A phenylalanine sits in the middle of this site on Cas2, the CRISPR-associated endonuclease from Ruminobacter. It offers an aromatic ring on a helical surface that is otherwise largely polar, with several acidic side chains nearby. The binder is a 115-residue nanobody. All structures and binding outcomes here are computed, and none has been checked by experiment.

Target sequence: MIGGVMMSDNNPKYVICYDVSDDKRRRSLVRCLNFYGDRVQGSVFEAFLDPDLLDEMQFKISKIIDDRTDSVFIYPLNGVTEALVKRMGANNYDVPERSSFFIM

Starting nanobody: QVQLVESGGGLVQAGGSLRLSCAASGFTGSITIMAWYRQAPGKEREWVAAIFIHTGSTKYADSVKGRFTISRDNAKNTVYLQMNSLKPEDTAVYYCYVLNVRTYWGQGTQVTVSA

Co-folded model of the target and the binder:
Amino acid sequence: MIGGVMMSDNNPKYVICYDVSDDKRRRSLVRCLNFYGDRVQGSVFEAFLDPDLLDEMQFKISKIIDDRTDSVFIYPLNGVTEALVKRMGANNYDVPERSSFFIM
Amino acid sequence: QVQLVESGGGLVQAGGSLRLSCAASGFTGSITIMAWYRQAPGKEREWVAAIFIHTGSTKYADSVKGRFTISRDNAKNTVYLQMNSLKPEDTAVYYCYVLNVRTYWGQGTQVTVSA
């Protein structure tokens, strides 16, 4: 197939960091985050999300965590800030990739 | 200062209706999600309904689908929960929830449904 490749399918990357001490809630959160993105460190996920998927993920997180003891921070990266990310140290982690269906 | 003020709770007979309101004020930045949770005596808090501000989409817990409607007054930053065909099982303290740059909870309003 030629043409129609989604140049506009360039969703921002989000870095999702969490601190959840309860084992059951933490496992549920990990299952949720694995649906949307990829684990890049012990408590860190990365995901490429349009606004609807971001809203859906935030909603699911809100149902899983206990606001009194748990926290989840979501950092948006646009094209500029994504290019500035530094990854120092061990090189044995997977880096999530954007979709590769556009023609280069 | 962020404030969430719930109102509209009360005592009602089974089959009746109530409308809850949550007026949200003092937020900097945009609100992402407004929702209602509830907690019955001796039970864990449970989600009831949500509205996604950017899309206007609504979602409901299975136990309230078809009976409850969440809506928003865009001009007033107020969310409503219209509760119809109420059952004794709906008896709970209802809490307003707002996701903005962080999560916020209201103080709660009591809904009691008598048989």

Numbering runs sequentially along each chain and follows no antibody scheme. The phenylalanine is the target's F59, and in the starting model the nanobody surrounds it with I33 from CDR1, W47 from the framework, and A50, F52 and K59 from CDR2. Further along, the nanobody's L99 meets target Q58, its Y37 and Y97 meet target S62, and its T103 and W105 hydrogen-bond to D67 in a target loop. Each design adds a nanobody mutation to the parent, meaning the best design up to that point.

## Design 1: T103S

T103S, in CDR3, leaves predicted binding about where it was. The threonine hydrogen-bonds to the target's D67, and serine does the same. Both offer a hydroxyl to the carboxylate, so the threonine's methyl group seems to add little. The starting design remains the parent.

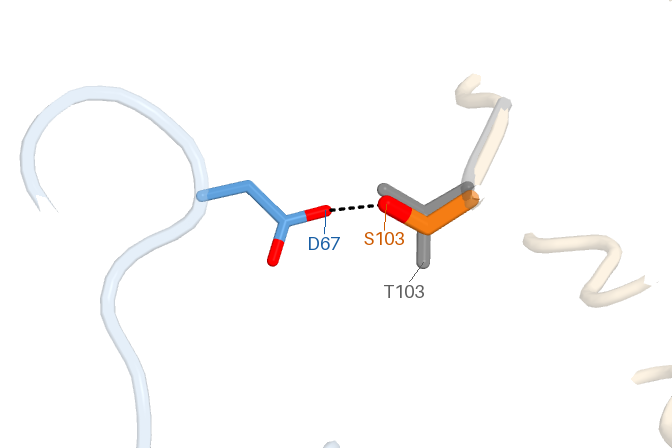
T103S near target D67, with the old side chain in gray, the new one in orange and the target's residues in blue. These views use one predicted model apiece and draw its polar contacts as dashes; some don't hold up in repeat predictions, and the text doesn't count them.

## Design 2: Y97L

With Y97L in CDR3, the nanobody is a poorer predicted binder. The tyrosine lies against target S62, but the leucine variant cannot be placed reliably on the target, so there are no new contacts to read. Leucine keeps hydrophobic character while giving up the flat ring and the hydroxyl, and either loss could matter. Y97 stays.

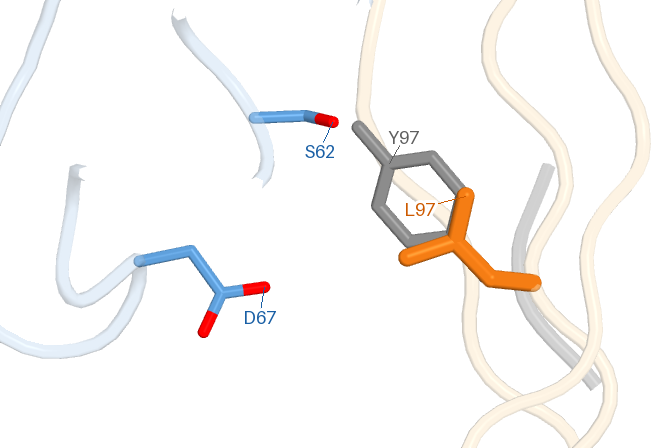
Y97L shown with target S62 and D67.

## Design 3: A50D

A50D, in CDR2, gives a much poorer predicted binder. The alanine's methyl group touches the ring of target F59, whereas with aspartate the complex has no dependable model. A carboxylate here would probably have to shed water to sit against a nonpolar ring, which is costly without a compensating partner. The mutation is dropped.

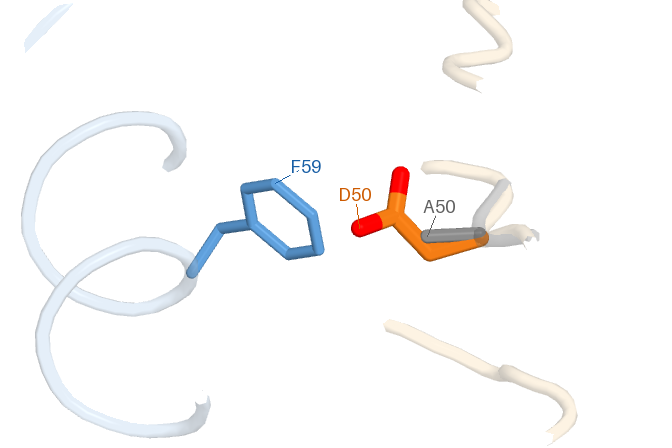
A50D laid onto the parent's pose, beside target F59.

## Design 4: L99R

The CDR3 mutation L99R produces a far poorer predicted binder. Leucine rests against target Q58, and once it is replaced the binding mode becomes uncertain. Arginine might seem a natural match for an acidic surface, but the partner at this position is a neutral glutamine. I suspect a long, charged side chain cannot stand in for compact nonpolar packing. The parent is unchanged.

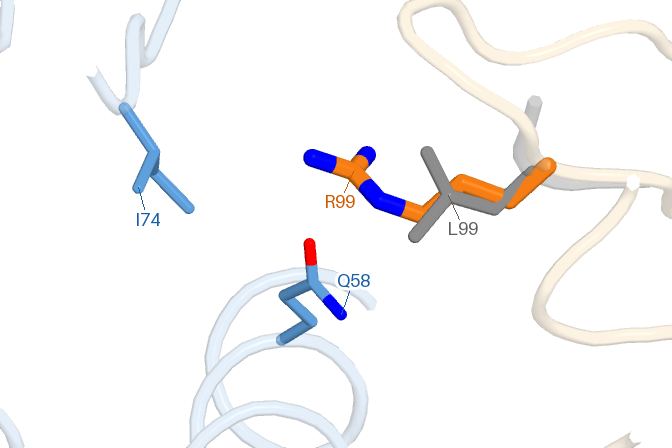
L99R superimposed on the parent's pose, with target Q58 and I74.

## Design 5: L99I

L99I, at the same position, makes a better predicted binder. Isoleucine contacts target Q58 just as leucine does, while the nanobody's I33 loses its own contact with Q58. Those changes don't explain the gain. Isoleucine branches closer to the backbone, so it may fit the space more neatly or steady CDR3. This design becomes the parent.

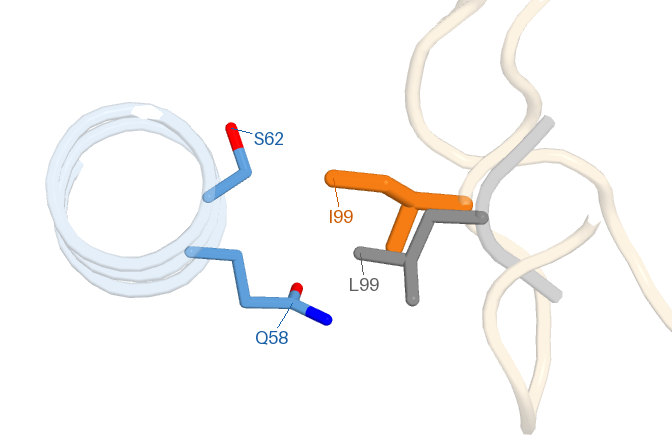
L99I alongside target Q58 and S62.

## Design 6: H54R

Adding H54R in CDR2 yields a much better predicted binder. The histidine only grazes target D55. The arginine forms salt bridges with the target's D52 and D55, hydrogen-bonds to the backbone of P51, and lies along P51 and D52.

The chemistry suits this end of the site. Histidine is shorter and mostly neutral, whereas arginine carries a positive, hydrogen-bond-donating group out to the carboxylates, and that probably accounts for the gain. The parent now carries H54R/L99I.

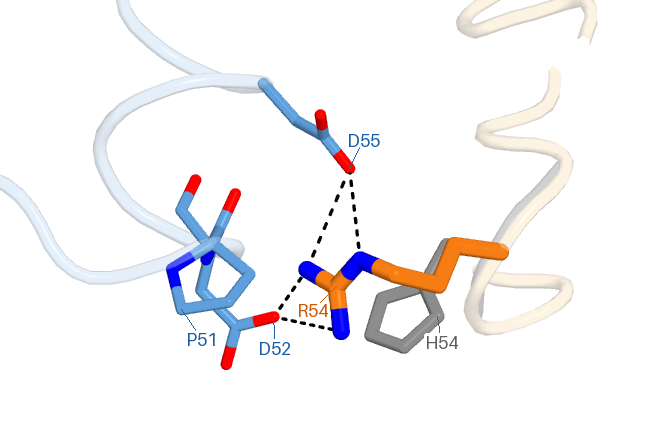
H54R with target P51, D52 and D55.

## Design 7: A50T

A50T is neither a better nor a poorer predicted binder than the new parent. Threonine meets target F59 as alanine does. Given the aspartate result, this position appears to accept a little extra volume, and even a hydroxyl, if the side chain stays small and uncharged. Nothing is gained, so alanine is kept.

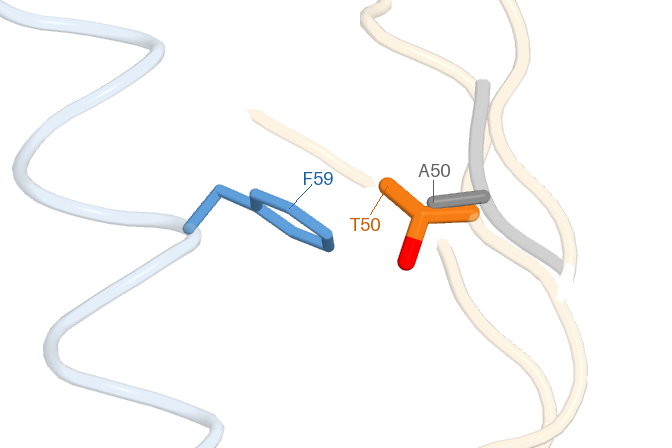
A50T next to target F59.

## Design 8: Y97H

Predicted binding is essentially unchanged by Y97H. Where tyrosine sits against target S62, histidine makes only glancing contact with S62 and D67. Close packing on the serine therefore seems dispensable. Histidine shares a flat ring with tyrosine, which leucine lacks, and that shape may be what counts. The parent keeps its tyrosine.

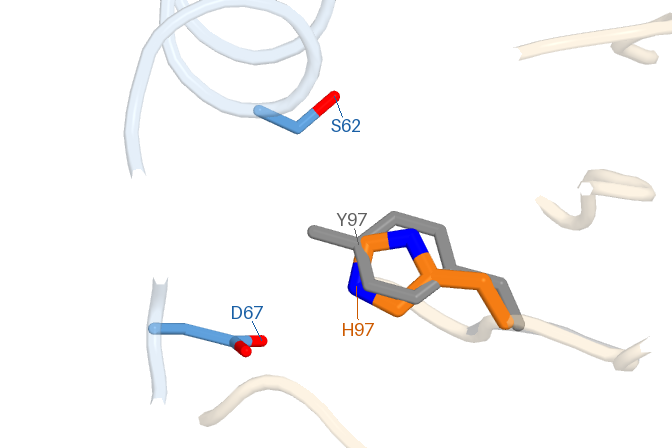
Y97H in the vicinity of target S62 and D67.

## Design 9: I33E

In CDR1, I33E results in a far poorer predicted binder. Glutamate still reaches target F59, as the isoleucine does, but the neighbouring nanobody residue T32 loses the contact it makes with target D55 in the parent. The mutation puts negative charge beside an aromatic ring and near an acidic patch, so desolvation and repulsion could both contribute. It echoes A50D, and it is not carried forward.

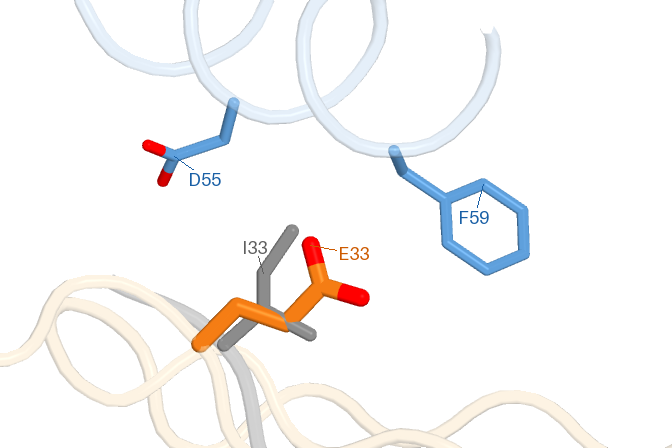
I33E with target D55 and F59.

## Design 10: Y97R

Y97R is a much poorer predicted binder than its parent. Locally the arginine looks attractive: it keeps the tyrosine's contact with target S62, adds a hydrogen bond to that residue's backbone, and forms a salt bridge with target D67. Meanwhile, the nanobody's I99 comes away from target Q58.

Accommodating the arginine may disturb CDR3 by more than the new polar contacts repay. A salt bridge in a model is evidently no guarantee of improvement, and the parent stands.

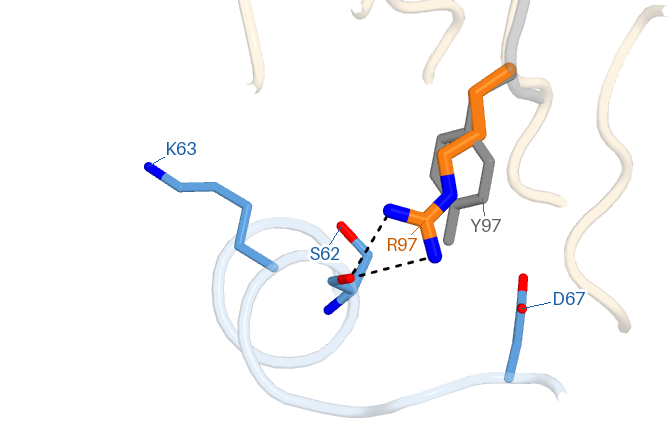
Y97R among target S62, K63 and D67.

## Design 11: I33F

Introducing I33F gives a poorer predicted binder. The parent's isoleucine contacts target F59, and the phenylalanine reaches both F59 and Q58, but the nanobody's I99 no longer touches Q58. The larger ring may be crowding I99 out. Together with the glutamate result, this suggests that position 33 suits a nonpolar side chain of moderate size, and I33 is retained.

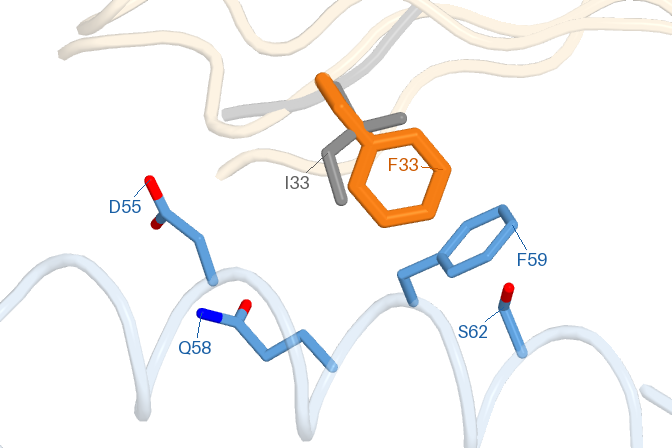
I33F shown against target D55, Q58, F59 and S62.

## Design 12: Y97W

Y97W makes the nanobody a far poorer predicted binder. Tryptophan contacts target S62 as tyrosine does, and the framework residue Y37 regains a hydrogen bond to S62 that the parent lacks. However, the nanobody's T32 separates from target D55, and its I99 from target Q58. Changes this widespread suggest that the bulky indole shifts how the nanobody sits. The mutation is set aside.

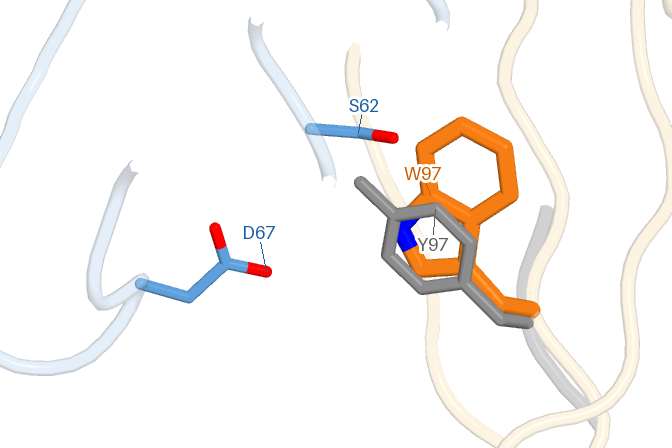
Y97W beside target S62 and D67.

## Design 13: I99M

A poorer predicted binder comes from I99M. Methionine preserves the contact with target Q58, although the nanobody's T32 again loses target D55. Leucine, isoleucine and methionine all reach Q58, so simply touching it cannot explain their differences. The more constrained, beta-branched isoleucine may hold the loop in a more suitable shape, and it stays in the parent.

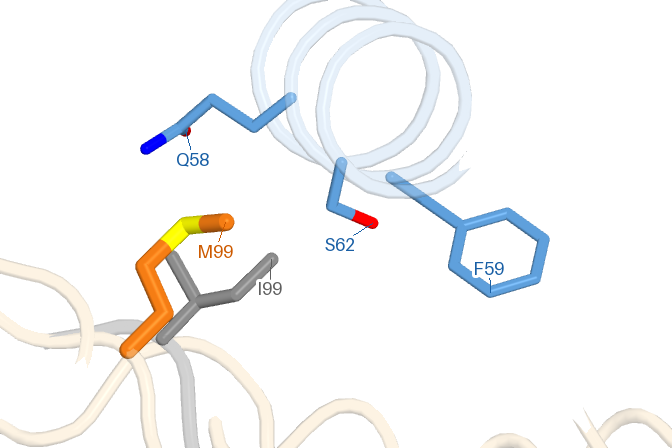
I99M with target Q58, F59 and S62.

## Design 14: Y97F

As a predicted binder, Y97F is on a par with the parent. Phenylalanine lies against target S62 much as tyrosine does, so the hydroxyl appears unnecessary. Tyrosine, phenylalanine and histidine perform alike here, while leucine, arginine and tryptophan fall short. The simplest reading is a preference for a single aromatic ring. With no gain, Y97 remains.

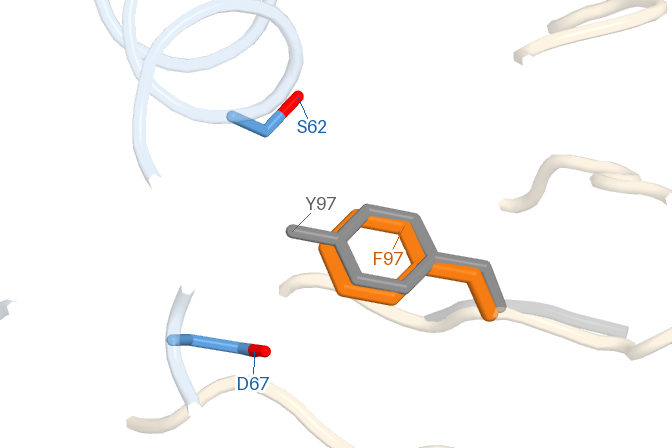
Y97F near target S62 and D67.

## Design 15: A50W

The A50W variant is a much poorer predicted binder. Alanine tucks against target F59, but with tryptophan no trustworthy arrangement of the complex emerges. Pairing two aromatic residues sounds appealing, yet the nanobody's I33, W47 and F52 already surround that ring. There is probably room for threonine but not for an indole. A50 is kept.

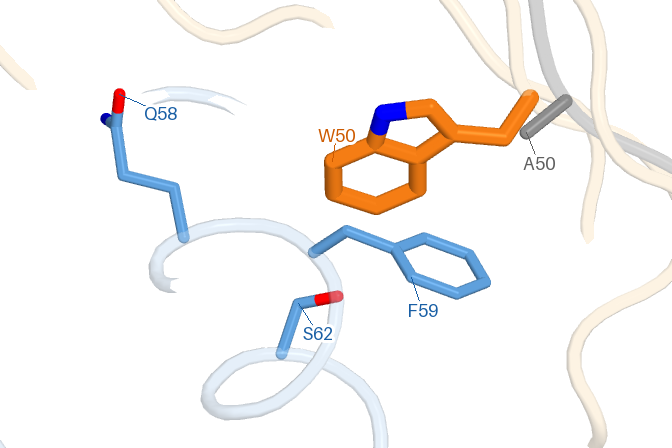
A50W with target Q58, F59 and S62.

## Design 16: F52W

F52W, in CDR2, leads to a far poorer predicted binder. Tryptophan keeps the phenylalanine's contacts with target D55 and F59, while the nanobody's K59 loses its contact with the target's F59. That alone hardly explains so large a drop, though the bigger ring may upset the fit of its neighbours. The parent is retained.

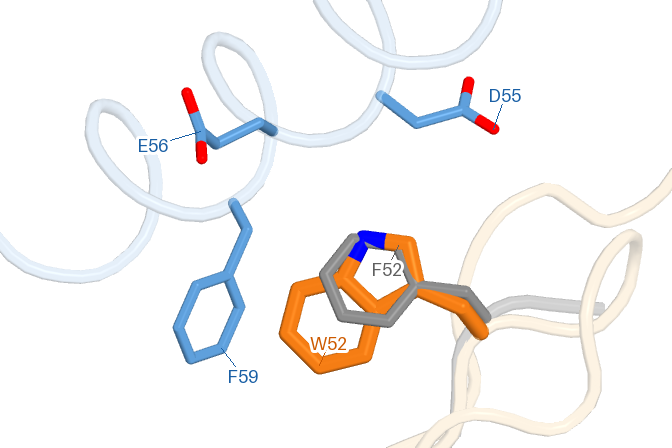
F52W shown with target D55, E56 and F59.

## The resulting nanobody

The best design overall is H54R/L99I. It is a much better predicted binder than the starting nanobody, and its interface is modelled with confidence.

Final sequence: QVQLVESGGGLVQAGGSLRLSCAASGFTGSITIMAWYRQAPGKEREWVAAIFIRTGSTKYADSVKGRFTISRDNAKNTVYLQMNSLKPEDTAVYYCYVINVRTYWGQGTQVTVSA

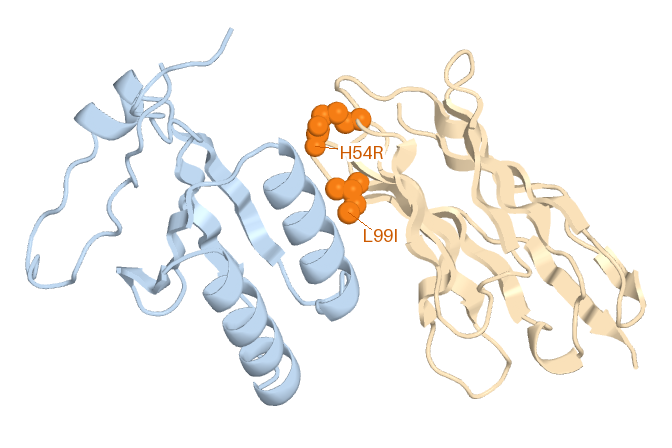
The whole final complex, with the target in pale blue, the nanobody in pale orange and the side chains changed by H54R/L99I as orange spheres.

## What this target wants

The predictions favor a snug, largely nonpolar surround for target F59, supplied by the nanobody's I33, W47, A50, F52 and K59, with W47 also meeting target K63. Position 50 does best small and uncharged, as alanine or threonine. Isoleucine is preferred at 33, and phenylalanine over tryptophan at 52. Acidic side chains at 33 or 50 and large rings added around F59 are best avoided.

At the acidic end of the site, the models favor arginine at nanobody position 54, where it can engage target D52, D55 and the P51 backbone, while nanobody T32 also rests against D55. Positive charge is not favored everywhere, since arginine at 97 or 99 sharply weakens predicted binding.

In CDR3, the predicted preferences are isoleucine at 99 against target Q58 and a single aromatic ring at 97 near target S62, with tryptophan apparently too large. Either threonine or serine at 103 can hydrogen-bond to target D67, alongside the framework's W105. Across the site, the predictions favor side chains that fit without displacing their neighbours, and a new contact is worth little if the surrounding packing loosens to make room for it.